Designing a minibinder against a Saccharomycetaceae ferroxidase

The binder covers two parts of this ferroxidase: an extended stretch at the N-terminus, and a sheet face with an adjoining loop, where nonpolar side chains lie beside arginines. All structures and binding outcomes here are computed, not measured.

Target sequence: MFRNSIIRFQRYVSHPVQKNISRSISSKILVLSAARNLTFKQLTVNNKVSQRAYASASTGGFQIPDEVKNLNIEVYHNVADQFLEELSENIEDISQNFPKDIPDVDLSHGVLTVTVHKFGTYVINKQPPNKQIWLASPISGPNRYDYYKGEWVSLRDNTKILDVLKKELTEAVPNAKISL

Starting binder, 75 residues: DDEGKEKLFRLEIEKNENISYIIIGLRNEEGRYFLRISKVDKDGEELVPPMLALVPPKFSLDFLLKWVEFFEEEQ

The predicted pose of the binder on its target:
């Protein structure tokens, strides 16, 4: 999709503490495009117009079942919170047995972060406006999951979030028996 | 939104002479990291509502490109 695209990158001025090898967002994290001829052109940031609206993920060309659309928001919070708590507990159990492979698991305010040595950090979070759970995987990228028939399912690609995580964590921790 | 968040980087991907994607890396007061992804014309005007996504503190360029694809599919 972005083959032959021109990419321009600019780092904003950082805090002084950034000089001490901050690992937040740095140019060392950027990986080349498929063409490997990445040209960085420094451009001045121009804030012409700031829109406050954010894109909705709910209708990106997929048919949405009525039971997904009509999910009550309080029920959503309950099932999403239960899911993240159970997922966090299960991954923490793996981390306790394989602390070098999964050195950190944190669940706070509807955001689950999992640091996986082999791949990087996963973010799994509630997205209440859409009644979804979003996944940011360092290797498979973003996905969104709706609550459908008791499971968190991607209507984009017909995958289940637990199947994706089981597959990727199994690759990351080959000595573990992953049960999610 | 940009309000109350520290801007870390700006990445622009030119799709063609009339359309570009702007990705702003952000961090809030709680230490959470975000991407703000917008689609602009050659004058810098936003063509669709932007997306704000929670992301890990470190990622590859390929990760960013996958988020832009995800954003485009949401349109």
């Amino acid at each position: 999709m972005f083959r032959n695209s021109i990419i321009r990158f600019q780092r904003y001025v950082s805090h002084p503490v950034q000089k001490n090898i901050s690992r937040s967002i740095s140019s060392k994290i950027l990986v080349l495009s498929a063409a490997r001829n990445l040209t960085f052109k420094q451009l001045t940031v121009n804030n012409k117009v700031s829109q406050r609206a954010y894109a909705s993920a709910s209708t990106g060309g997929f048919q949405i079942p009525d039971e997904v659309k009509n999910l009550n928001i309080e029920v959503y919070h309950n099932v999403a919170d239960q899911f993240l708590e159970e997922l966090s507990e299960n991954i923490e159990d793996i981390s306790q047995n394989f602390p070098k492979d999964i050195p950190d698991v944190d669940l706070s305010h509807g955001v689950l972060t999992v640091t996986v040595h082999k791949f990087g950090t996963y973010v799994i979070n509630k997205q209440p406006p859409n009644k979804q759970i979003w996944l940011a995987s360092p290797i498979s990228g973003p996905n969104r999951y709706d609550y459908y028939k008791g499971e968190w399912v991607s209507l984009r690609d017909n995958t289940k979030i637990l199947d994706v995580l089981k597959k990727e964590l199994t690759e990351a921790v080959p000595n573990a028996k992953i049960s999610l | 939104d940009d309000e109350g968040k520290e801007k870390l980087f700006r990445l622009e991907i030119e799709k063609n002479e009339n359309i570009s994607y702007i990705i702003i890396g952000l961090r809030n007061e709680e230490g959470r990291y975000f991407l703000r992804i917008s689609k602009v014309d050659k004058d810098g005007e936003e063509l669709v509502p932007p997306m704000l996504a929670l992301v890990p503190p470190k990622f590859s360029l390929d990760f960013l490109l996958k988020w832009v694809e995800f954003f485009e599919e949401e349109q």

Each mutant is built on the current lead and compared with it, beginning with the starting binder. Replacements are always in the binder.

Problem: Is the E74D mutant a gain, a loss or neutral for predicted binding?

Solution: Neutral, so the lead stands. E74, in the binder's helix, lies against target R144 and forms a salt bridge with it. The shorter aspartate gives up the packing but keeps the bridge, suggesting that charge matters more than length.

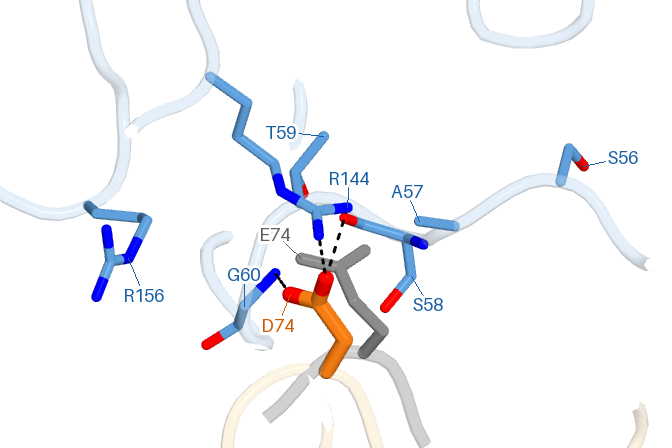
E74D near target R144 and R156, with the old side chain gray, the new one orange and target residues blue. These views use one predicted model apiece and draw its polar contacts as dashes; some don't hold up in repeat predictions, and the text doesn't count them.

Problem: Is predicted binding worse or better with E74R?

Solution: Much worse, and it is not kept. The mutant cannot be placed reliably on the target, so its contacts are unknown. Putting a positive charge beside target R144 probably turns attraction into repulsion.

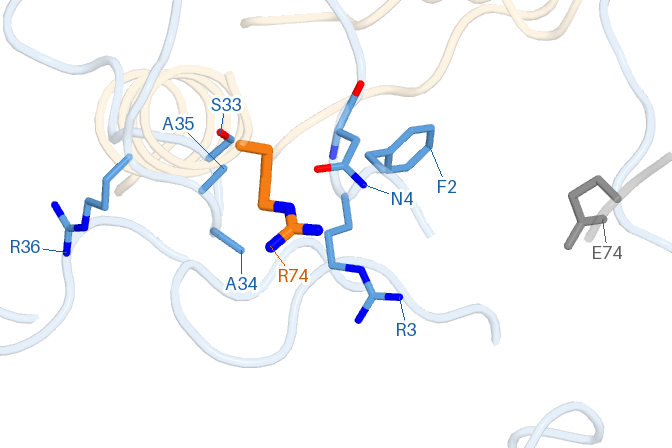
E74R overlaid on the earlier design's pose, with target F2 to N4 and S33 to R36.

Problem: Rate F9Y, L54I and D62R together as positive, negative or null for predicted affinity.

Solution: Positive, most likely, and this becomes the current lead. In the binder's fourth strand, I54 keeps leucine's contacts with target V111 and N125 and adds V123. First-strand Y9 still rests against target F9, while helix position 62 has no lasting contact either way. Branched isoleucine may suit the valine patch, but no replacement can be credited alone.

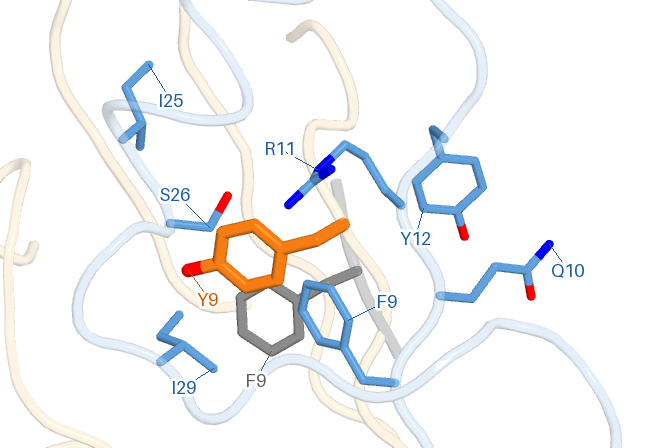
F9Y with target F9, Q10, R11 and Y12.

Problem: Would the binder be expected to bind better or worse after E6L, K15S and I54F?

Solution: Far worse, apparently, so all are dropped. F54 still meets target V111 and N125 but loses V123. In the first strand, position 6 stays unengaged and S15 only grazes target S5. The ring may fit the patch poorly, though its effect is not isolated.

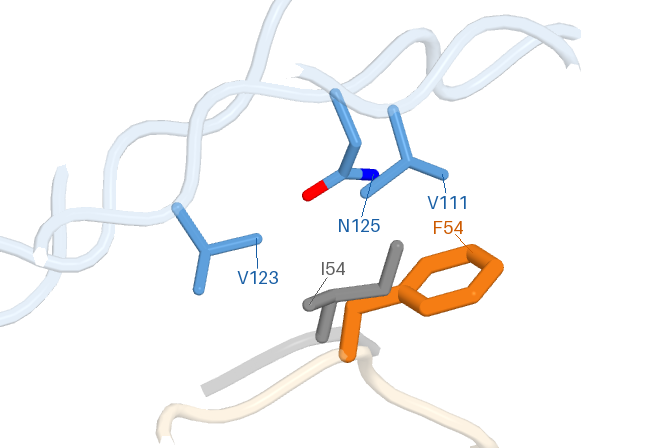
I54F with target V111, V123 and N125.

Problem: Does A53I enhance predicted binding?

Solution: No, it sharply reduces it and is discarded. This fourth-strand alanine has no consistent contact, whereas isoleucine reaches target W134. However, the binder moves, separating its L11 from target I7 and its F70 from target N143. The added bulk may disturb the surrounding fit.

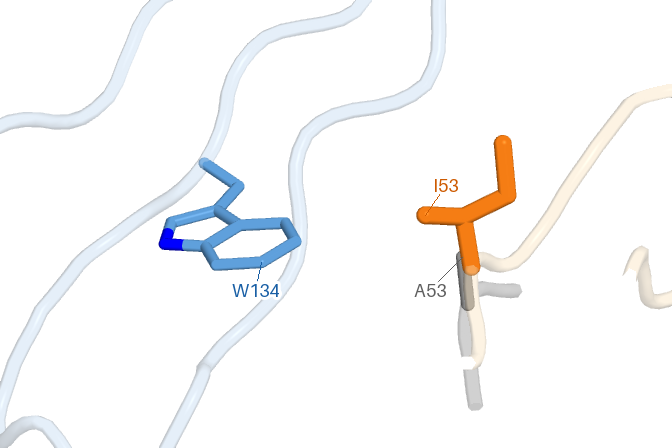
A53I with target W134.

Problem: Predict the effect of Y9H, R32H and L52I on complex formation.

Solution: It is predicted to be strongly disfavoured, and the lead stands. H9 keeps target F9 and adds a hydrogen bond to R11, but third-strand H32 loses arginine's contact with target V111. Position 52 only brushes target W134 either way. The shorter side chain at 32 may contribute, though blame cannot be assigned.

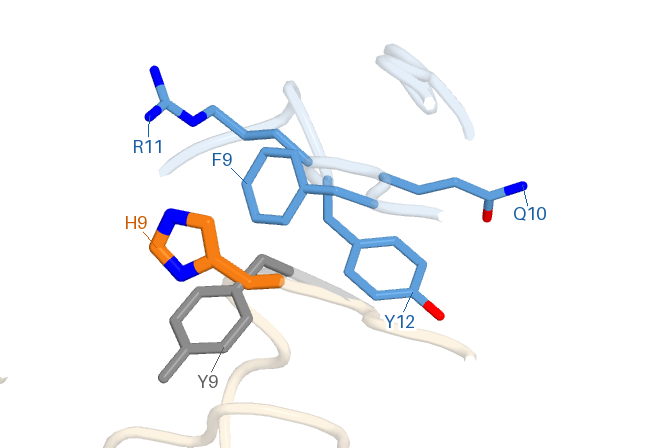
Y9H with target F9 to Y12, the old binder overlaid on the new pose.

Problem: Label I54A as a gain, a loss or neutral for predicted binding.

Solution: A large loss, so I54 stays. Isoleucine sits against target V111, V123 and N125, while alanine merely skims V123, N125 and A136. A methyl group is probably too small to fill this patch.

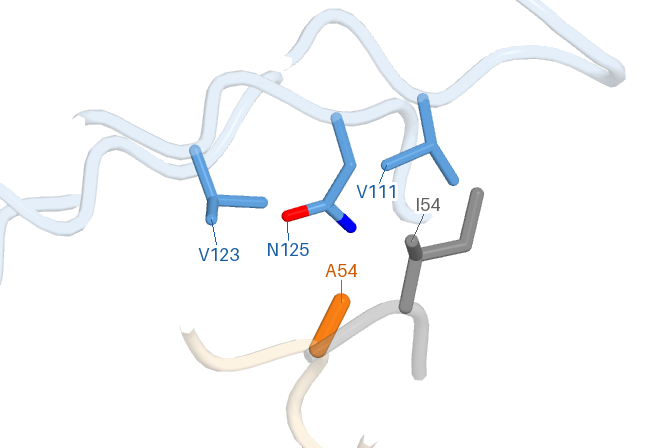
I54A with target V111, V123 and N125.

Problem: Is predicted binding worse or better with K15I, K58F and W67F?

Solution: Better, and all are carried forward. I15 settles against target F2, which lysine only grazed, and F58, in a loop, reaches target P16. In the helix, F67 keeps target A136 and P142 but releases W134, which binder A53 now meets. Binder E73 also gains a salt bridge to target R144. Added nonpolar contact may help, but the credit belongs to the set.

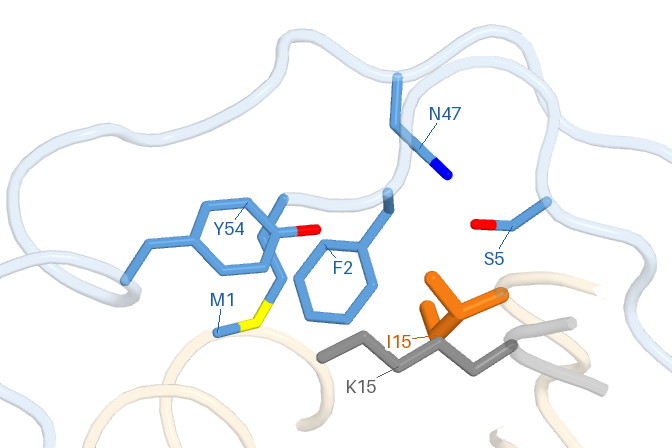
K15I with target M1, F2 and S5.

Problem: Rate P57Q as positive, negative or null for predicted affinity.

Solution: Strongly negative, most likely, so proline stays. Neither residue holds a steady contact from this loop position, so direct contacts do not explain the result. Proline's rigidity may shape the loop.

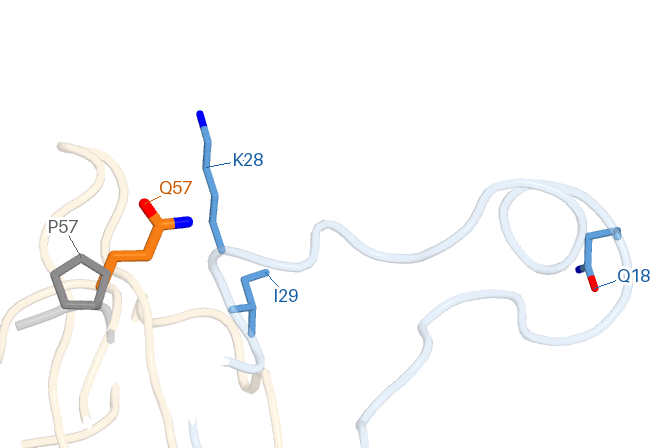
P57Q with target Q18, K28 and I29.

Problem: Would the binder be expected to bind better or worse after F70V?

Solution: Much worse, and it is rejected. From the helix, F70 spans target W134, P142, N143 and R144, with a backbone hydrogen bond to R144. Valine retains only P142, apparently too small to replace the ring.

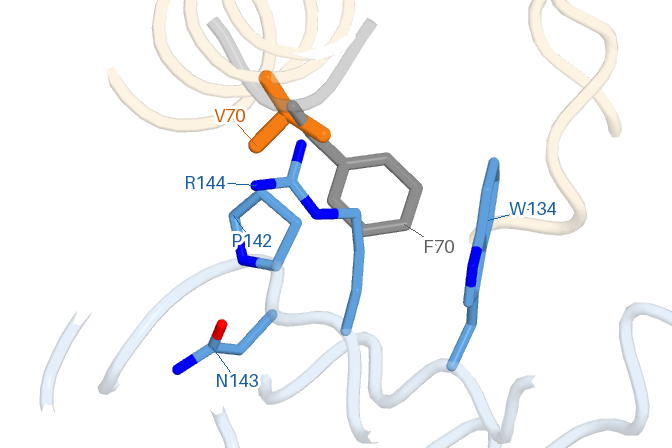
F70V with target W134, P142, N143 and R144.

Problem: Does E69H enhance predicted binding?

Solution: Yes, and it becomes the current lead. This helix position trades contact with target F2 for M1, while binder F63 moves from target P138 toward G141 and P142. A largely uncharged ring may suit these nonpolar N-terminal side chains better than a carboxylate does.

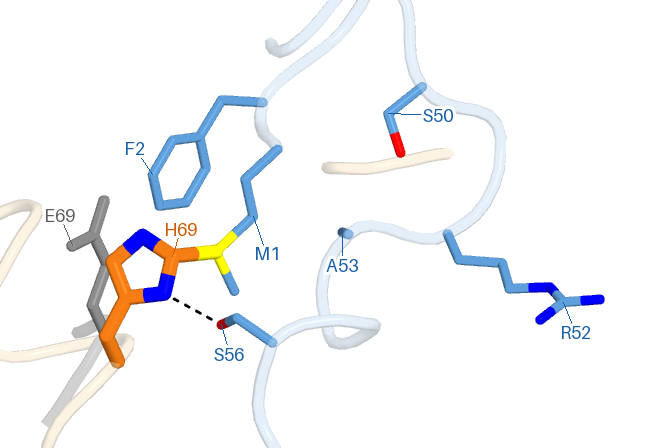
E69H with target M1 and F2.

Problem: Predict the effect of L11K, E12L and E74K on complex formation.

Solution: It is predicted to be heavily disfavoured, so none is kept. The binder docks differently. In its first strand, K11 loses leucine's contacts with target I7 and F9, and L12 loses the backbone pairing and salt bridge with target R8. K74 has a backbone hydrogen bond to target R144 but no salt bridge. Each replacement could contribute.

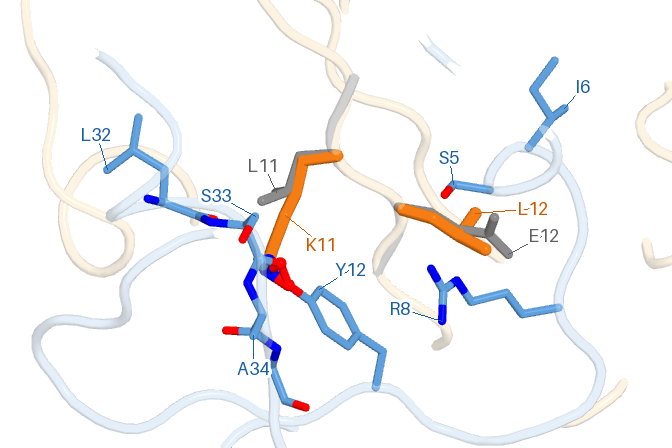
L11K and E12L with target I6, R8 and Y12, the old binder overlaid on the new pose.

Problem: Label the mutant combining L8M, L52Y and F63Y as a gain, a loss or neutral for predicted binding.

Solution: A large loss, and it is set aside. In another docking arrangement, M8 meets target A35 instead of pairing with Y12 and touching V17. Y52 leaves target W134 for I29 and S33. Y63 trades packing around target A136 and P142 for P138 and a hydrogen bond to the S137 backbone. The new contacts seem not to compensate, but no single cause emerges.

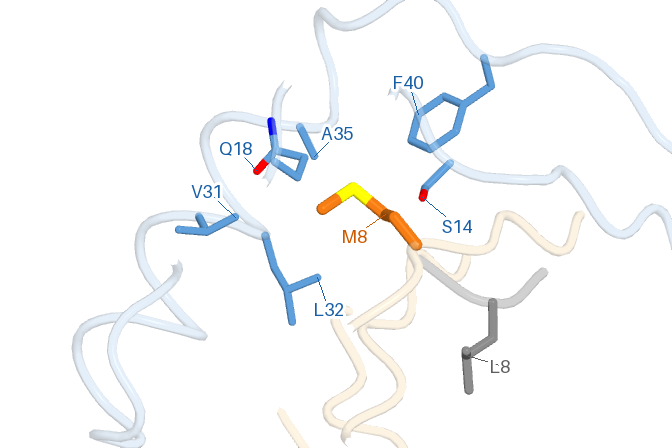
L8M with target S14, Q18 and A35, the old binder overlaid on the new pose.

Problem: Is predicted binding worse or better with E14D, F63T and V68A?

Solution: Far worse, so the lead stands. First-strand D14 preserves the backbone pairing with target I6 and the salt bridge to R8, and helix residue A68 still touches target F2. T63 only skirts the target loop that phenylalanine covered, making it the likeliest, though unproven, cause.

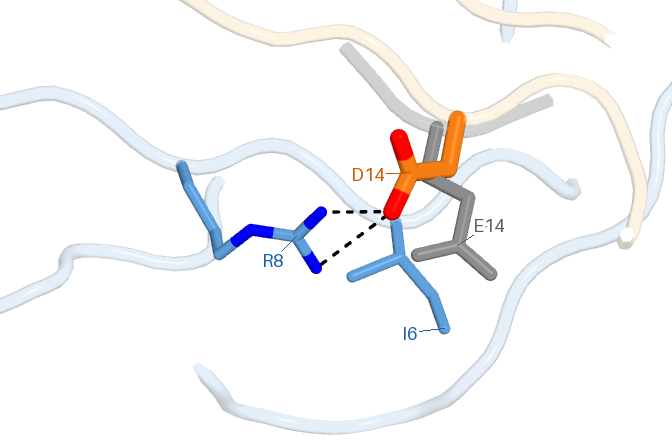
E14D with target I6 and R8, the old binder overlaid on the new pose.

Problem: Rate F58E as positive, negative or null for predicted affinity.

Solution: Strongly negative, most likely, and it is not kept. In this lead F58 has no persistent target contact, nor does glutamate, leaving the cause unclear. Binder I54 loses target V123 and binder F63 loses target P142, hinting at an indirect effect through the loop.

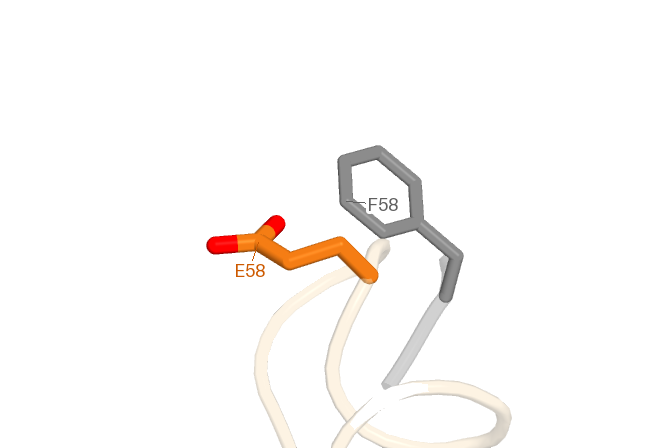
F58E, with no target residue close enough to be drawn.

The best design overall carries F9Y, K15I, L54I, K58F, D62R, W67F and E69H. It is predicted to bind far better than the start, with a confidently modelled interface.

Final binder: DDEGKEKLYRLEIEINENISYIIIGLRNEEGRYFLRISKVDKDGEELVPPMLAIVPPFFSLRFLLKFVHFFEEEQ

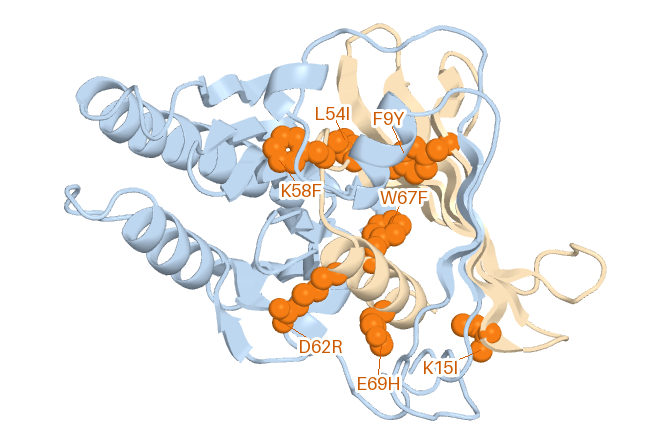
The final complex, target pale blue and binder pale orange, with side chains that differ from the start as orange spheres.

The predictions favor a first strand whose backbone pairs with target I6, R8, Q10 and Y12. Nonpolar binder residues 11, 13 and 15 cover target F2, I7 and F9, acids at 12 and 14 face target R8, and histidine at 69 meets target M1.

Over the target's sheet and loop, they favor a medium aliphatic side chain at binder 54 against V111 and V123, phenylalanines at 63, 67 and 70 around P142, and acids at 73 and 74 facing the arginines, especially R144. Binder P57 and F58 are worth keeping, though their roles are uncertain. The predictions argue against positive charge at 74, added bulk at 53, small side chains at 54 or 70, and an acid at 58.